The target is a DUF190 domain-containing protein from Gammaproteobacteria.

Target sequence: MKRETVSVVRIYLRESEHLLHRIEKLLREEGKVAGLTVLRAVEGFTGQGEKHSAFLLDLSLDLPLVIEFFDSPERVEQLLALLTAHFDLPHIITWSADRVSA

Starting nanobody, numbered sequentially along its chain: QVQLQESGGGLVQPGGSLRLSCAASGFTFSKAVMRWYRQAPGEEREFVAFIVGEENVTNYADSVKGRFTISRDNGKNTLYLQMNSLKPEDTAVYFCVATRKGKPSSWGQGTQVTVSS

This is the structural model for those sequences.
């Protein structure tokens, strides 16, 4: 078993076809991330924002999303610099984790 | 309003070097993400390198890492690409690209680089 330290990134945002697509494209093409996962929330809110739910009267394209990826800590720093220079992303969290591989 | 003008392309032999420049105006240069893209005939545009932030954080496509160096001079509003150890596969039109936060990217007209014996 091999353990590698990685940084995991989660970006919390409201769905927008242009924003999600632009972030994915940037990470794939310029960040060269090996992969990322988009999680679609059933419901969510920010402390100062409107509540967003798939079950409200209008299934808005503004549904809560989480973009998650991980890479080495150095690579994550580079990717965060790129992302924050392109987009206003006020809800990014990171944490340290171990990637286990054979 | 955004203006990007590339220069420094040309014909060079394999193993040679070129330095591309991109003169920029119409925006706050030091705050933009500056990058180089390239496009070979019949192919899609391909990321080459970016430079961003006050500390000049950079990243490179794997195919050019170690051979190309992106840099900029904020006092002259100029982006550079130093290309060393050039290979035939580096043949392409090279584009200067600027992205201001929250805005679509702006593209220069491109400069041709040809690596041939």
């Amino acid at each position: 078993m091999k353990r590698e330290t990685v940084s995991v990134v989660r970006i919390y945002l409201r769905e927008s076809e242009h924003l999600l697509h632009r972030i994915e494209k940037l990470l794939r093409e310029e960040g060269k991330v090996a992969g990322l996962t988009v999680l679609r929330a059933v419901e969510g809110f920010t402390g100062q924002g409107e509540k967003h739910s798939a079950f409200l009267l209008d299934l808005s394209l503004d549904l809560p999303l989480v973009i998650e990826f991980f890479d080495s800590p150095e690579r994550v720093e580079q990717l965060l610099a790129l992302l924050t220079a392109h987009f206003d992303l006020p809800h990014i969290i990171t944490w340290s984790a171990d990637r286990v591989s054979a | 309003q955004v203006q990007l003008q590339e220069s420094g392309g040309g014909l060079v032999q394999p193993g040679g070097s070129l330095r591309l420049s991109c003169a920029a105006s119409g925006f706050t240069f030091s705050k933009a993400v500056m990058r180089w893209y390239r496009q070979a005939p019949g192919e899609e545009r391909e990321f080459v390198a970016f430079i961003v932030g006050e500390e000049n954080v950079t990243n490179y496509a794997d195919s050019v890492k170690g051979r190309f160096t992106i840099s900029r001079d904020n006092g002259k509003n100029t982006l550079y690409l130093q290309m060393n150890s050039l290979k035939p596969e580096d043949t392409a039109v090279y584009f200067c690209v600027a992205t201001r936060k929250g805005k679509p990217s702006s593209w220069g007209q491109g400069t041709q680089v040809t690596v041939s014996s």

All structures and binding effects described here are computed, not measured.

## Mutant 1: positions 50, 57 and 99

The nanobody takes three changes: F to L at position 50 and V to T at 57, both in CDR2, and T to S at 99 in CDR3. On the target, F50 touches L82, V57 touches Q78 and A81, and T99 meets H86. Predicted binding is reduced, and the starting design remains the running best. No reliable pose emerges, but all three changes remove nonpolar surface, which may weaken packing.

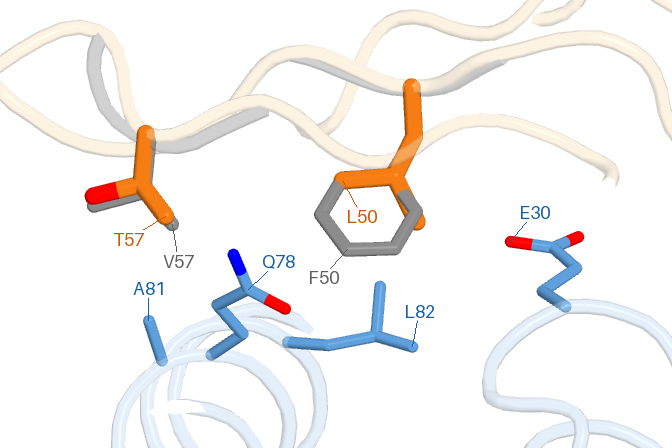
F50L and V57T overlaid on the earlier pose near target E30, Q78, A81 and L82, with old side chains gray, new ones orange and target residues blue. In every panel, a dashed line is a polar contact in that particular model; the discussion ignores those that don't recur across predictions.

## Mutant 2: position 52

V to L at position 52 enlarges a CDR2 side chain that rests against target A81. The change is predicted to be damaging and is dropped. Its placement is uncertain, leaving no contacts to explain why.

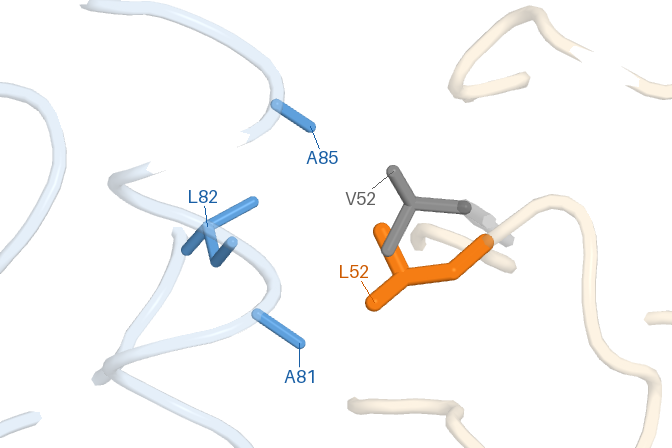
V52L near target A81, L82 and A85.

## Mutant 3: position 50

F to L at position 50, now alone, replaces the ring lying against target L82. Predicted binding is reduced. The pose is unresolved, but leucine probably covers this hydrophobic helix residue less well than a broad aromatic ring.

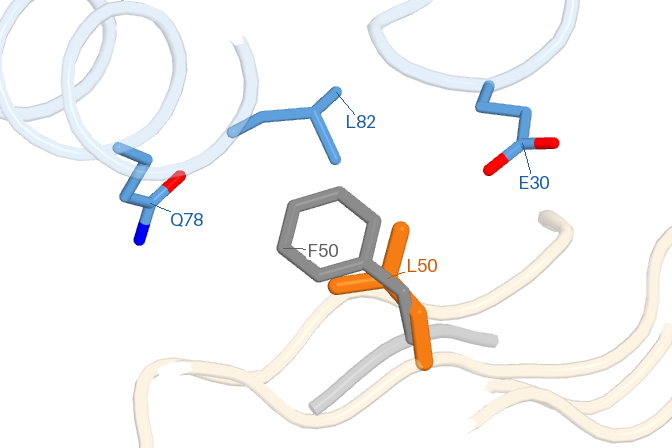
F50L near target E30, Q78 and L82.

## Mutant 4: positions 35, 50 and 57

R to I at position 35 in CDR1 accompanies F to M at 50 and V to M at 57. R35 forms a salt bridge with target E30 and a hydrogen bond to H86, while the other two cover target Q78, A81 and L82. The combination is predicted to be damaging and gives no dependable pose. Isoleucine can make neither polar interaction, though losing the ring could also matter.

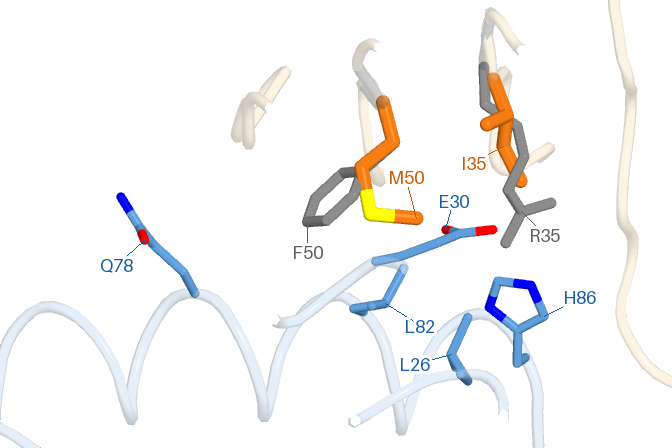
F50M and R35I overlaid on the earlier pose near target E30, L82 and H86.

## Mutant 5: positions 50, 57 and 101

F to L at position 50 and V to N at 57 alter the contacts with target Q78, A81 and L82. K to I at 101 replaces a CDR3 residue beside target F87 and D88. Predicted binding is reduced, with no clear pose. The change at 50 is already unfavorable alone, so little can be inferred about the others.

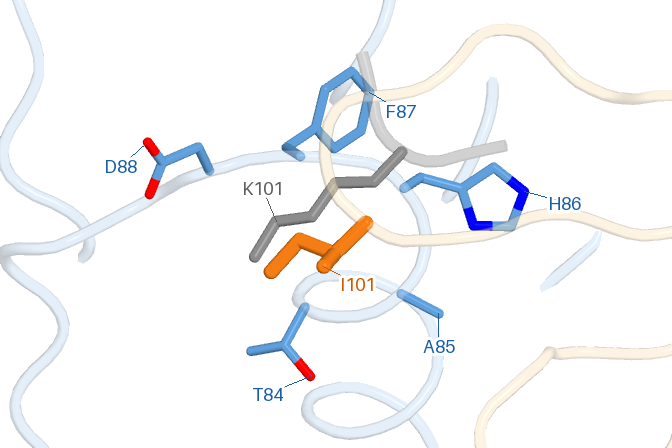
K101I near target H86, F87 and D88.

## Mutant 6: positions 29 and 34

F to I at position 29 and M to L at 34 affect CDR1 residues with no lasting target contact. Predicted binding is essentially unchanged, and the starting design is retained. Although the pose is uncertain, this fits conservative changes outside the contact surface.

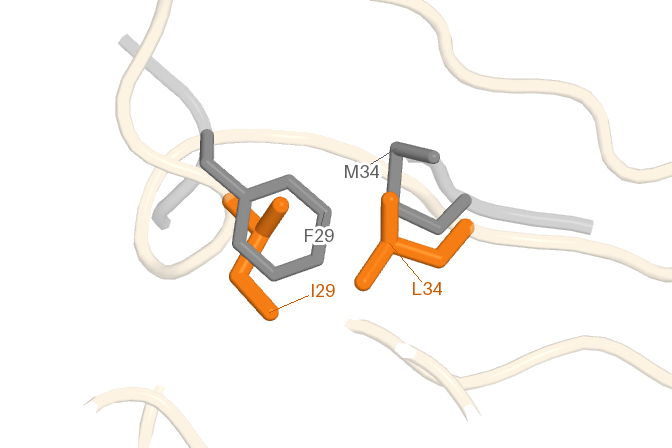
F29I and M34L, with no target residue close enough to draw.

## Mutant 7: positions 50, 57 and 99

The changes are F to V at position 50, V to A at 57 and T to Q at 99. The original residues touch target L82, Q78 with A81, and H86, respectively. Together they are predicted to be damaging. No trustworthy pose results, but shrinking two hydrophobic side chains plausibly leaves a gap against the target helix.

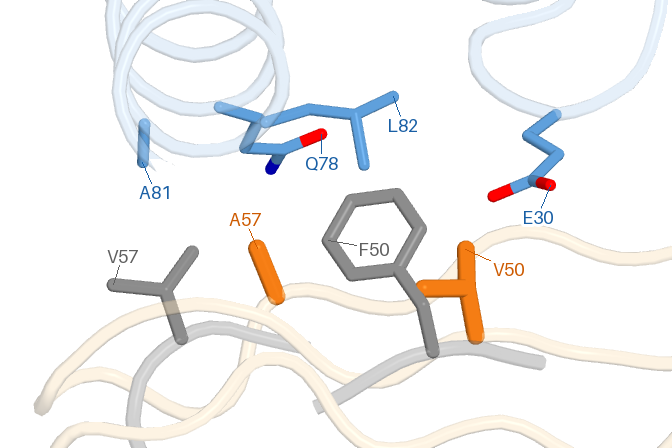
F50V and V57A near target E30, Q78, A81 and L82.

## Mutant 8: positions 35 and 57

R to K at position 35 alters the partner of target E30 and H86, and V to I at 57 enlarges the residue against target Q78 and A81. Predicted binding is greatly improved, making this the running best. Both positions keep their contacts, and nanobody K101 gains a hydrogen bond to the backbone of target T84. Lysine preserves the charge with a smaller tip and isoleucine adds nonpolar surface; either could refine the fit.

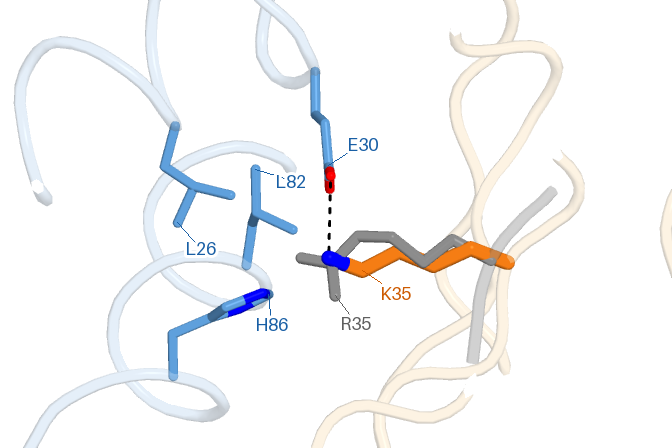
R35K near target L26, E30, L82 and H86.

## Mutant 9: positions 33, 35 and 101

V to A at position 33 in CDR1 joins K to Q at 35 and K to E at 101. V33 touches target A85 and H86, K35 binds E30 and H86, and K101 meets T84, A85 and F87. Predicted binding is sharply reduced, and no pose is reliable. Likely costs include the lost salt bridge, thinner packing and a negative charge near target D88.

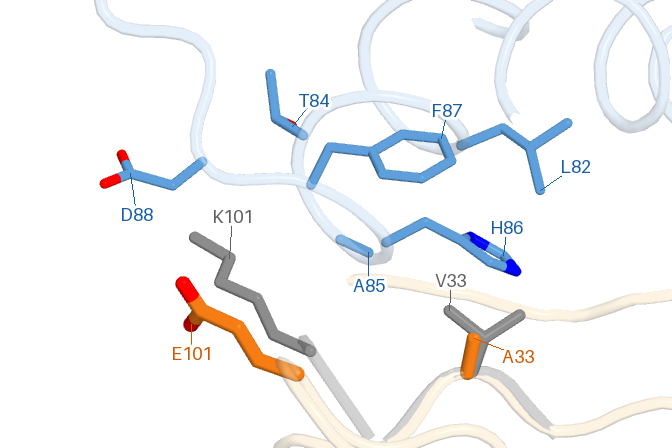
K101E and V33A overlaid on the earlier pose near target A85, H86, F87 and D88.

## Mutant 10: positions 29, 99 and 102

This mutant has F to V at position 29, T to S at 99 and G to N at 102 in CDR3. F29 has no steady partner, T99 touches target H86, and G102 makes a backbone-to-backbone hydrogen bond with H86. The set is predicted to be advantageous and becomes the running best. S99 and N102 preserve those interactions and V29 remains out of contact, so the contacts neither explain the gain nor single out one change.

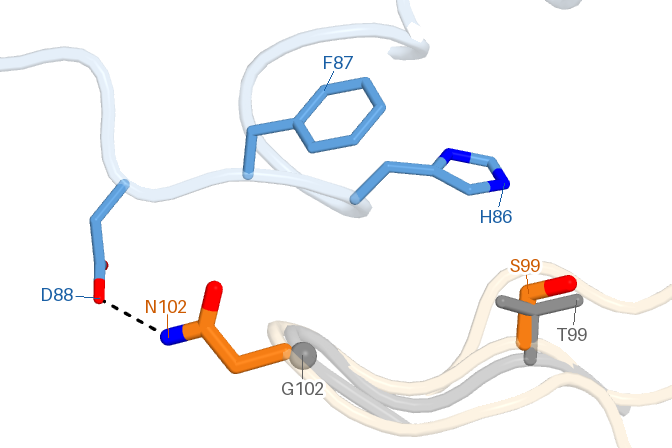
G102N and T99S near target H86, F87 and D88.

## Mutant 11: position 35

K to R at position 35 restores the original partner of target E30 and H86. Predicted binding is greatly reduced, so lysine stays. Arginine still makes the salt bridge and hydrogen bond, suggesting that charge is not enough and its bulkier tip fits less well. The lysine therefore probably contributes to the gain in mutant 8.

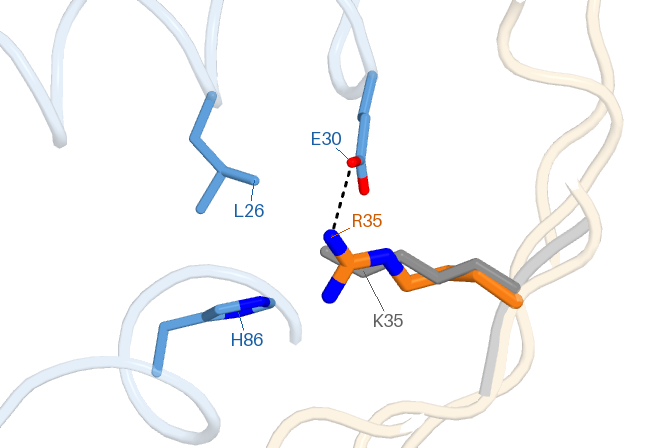
K35R near target L26, E30 and H86.

## Mutant 12: positions 33, 57 and 99

V to L at position 33, I to M at 57 and S to D at 99 replace residues touching target A85 and H86, Q78, and H86, respectively. The trio is predicted to be highly damaging. With no settled pose, crowding around target H86 and an acidic group near target E30 are only possible causes.

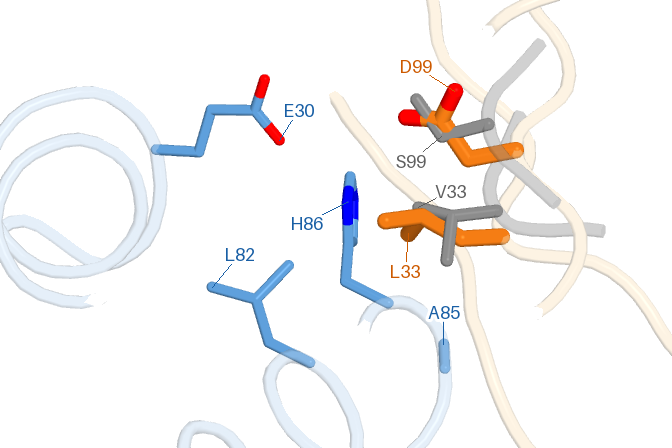
V33L and S99D near target E30, L82, A85 and H86.

## Mutant 13: positions 35, 99 and 102

K to F at position 35, S to Y at 99 and N to T at 102 change three partners of target H86, including the one paired with target E30. Predicted binding is strongly reduced, and the complex cannot be placed with confidence. The salt bridge is no longer possible, and two new rings may overfill the space.

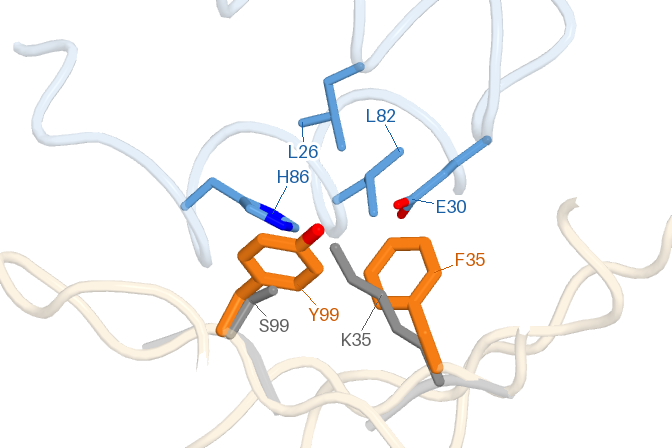
S99Y and K35F overlaid on the earlier pose near target E30, L82 and H86.

## Mutant 14: position 28

T to P at position 28 changes a CDR1 residue with no persistent target contact. It is predicted to be tolerated, without a gain, and is not kept. Proline also stays clear of the target, and the loop apparently accommodates its rigidity.

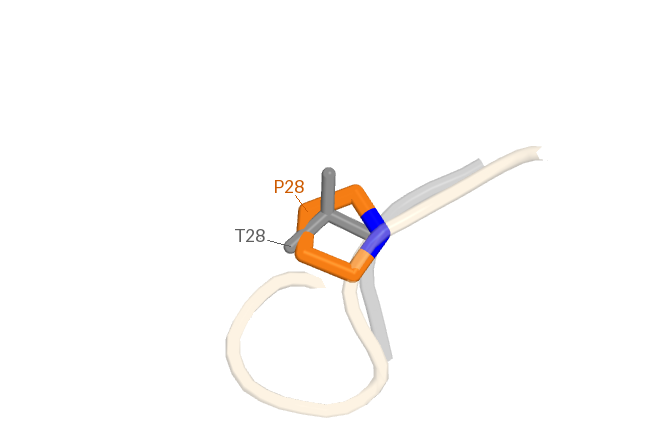
T28P, with no target residue near enough to show.

## Mutant 15: positions 50 and 57

F to W at position 50 comes with I to V at 57. In the running best, F50 touches target E30 and L82, and I57 touches Q78. Predicted binding is greatly reduced. W50 adds contact with target Q78 and a hydrogen bond to the E30 backbone, and V57 still reaches Q78, but nanobody T58 loses its backbone hydrogen bond to Q78. The larger ring may displace CDR2, or valine may pack less well.

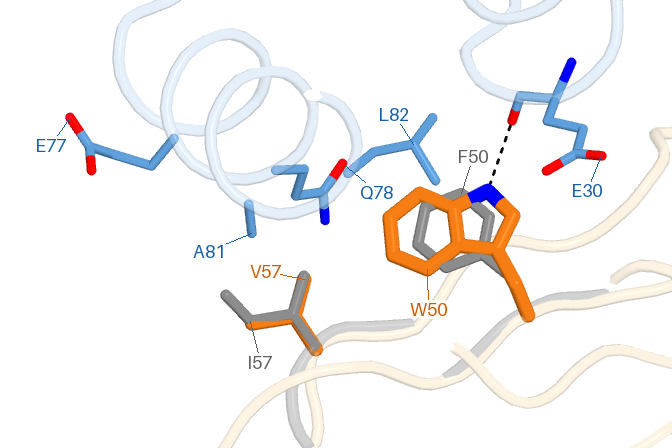
F50W and I57V near target E30, Q78, A81 and L82.

## Mutant 16: positions 50 and 52

F to P at position 50 replaces the ring against target E30 and L82, while V to L at 52 lengthens the contact with target A81. The pair is predicted to be severely damaging. L52 still meets A81, but P50 only grazes L82. Proline probably leaves a cavity and may distort its strand.

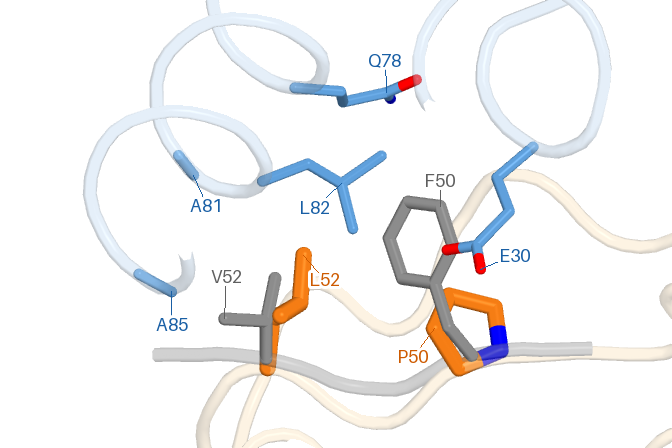
V52L and F50P near target E30, A81 and L82.

## Mutant 17: positions 33, 50 and 99

V to L at position 33, F to G at 50 and S to Q at 99 affect contacts with target A85, H86, E30 and L82. Predicted binding is steeply reduced, with no credible pose. Glycine removes the ring's packing entirely, and the two larger residues may crowd target H86.

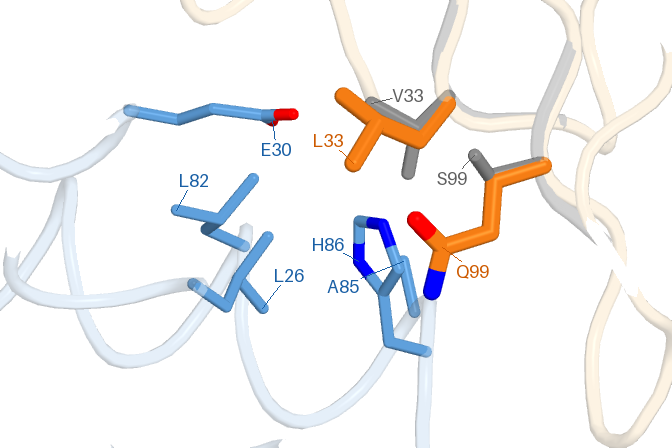
V33L and S99Q overlaid on the earlier pose near target L82, A85 and H86.

## Mutant 18: position 52

V to L at position 52, the contact with target A81, is now made alone on the running best. Predicted binding is improved, and the change is kept. L52 reaches both A81 and L82, and this extra hydrophobic contact may outweigh the loss of nanobody T58's backbone hydrogen bond to target Q78. The same change is unfavorable in mutant 2, so its benefit seems to depend on the changes adopted since.

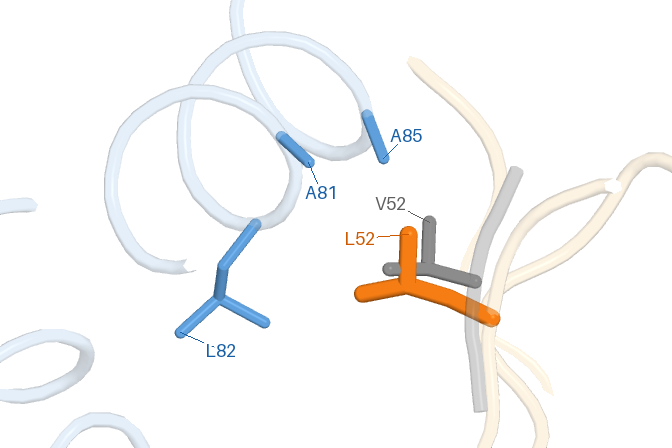
V52L near target A81, L82 and A85.

## What this target favors

Mutant 18 is the best design overall, carrying V29, K35, L52, I57, S99 and N102. Its predicted binding is greatly improved over the start, and its modelled interface is moderately confident.

Final sequence: QVQLQESGGGLVQPGGSLRLSCAASGFTVSKAVMKWYRQAPGEEREFVAFILGEENITNYADSVKGRFTISRDNGKNTLYLQMNSLKPEDTAVYFCVASRKNKPSSWGQGTQVTVSS

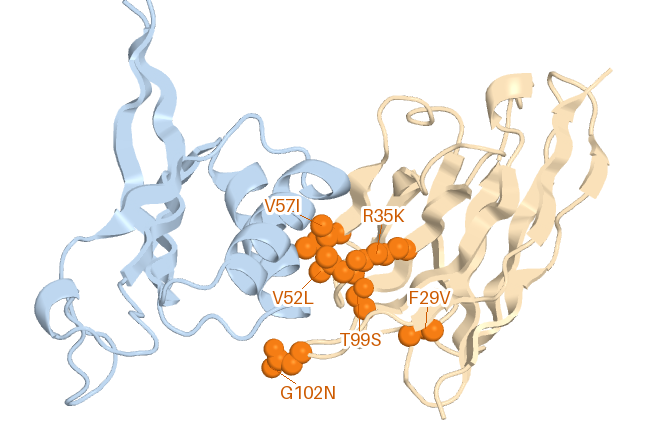
The final complex, with the target pale blue, the nanobody pale orange and changed side chains as orange spheres.

The predictions favor lysine over arginine at nanobody position 35, bridging target E30 and H86. Nanobody Y37, F47 and N59 also contact E30, though none is varied here. Against target Q78, A81 and L82, they favor hydrophobic side chains: phenylalanine at 50, isoleucine at 57 and, once the other changes are present, leucine at 52.

Around target H86, the favored design has compact V33 and S99, while K101 and N102 hydrogen-bond to the target backbone from T84 to H86. The predictions argue against replacing F50, removing the positive charge at 35 or 101, and adding bulk at 33 or 99, although most of that evidence comes from combined changes.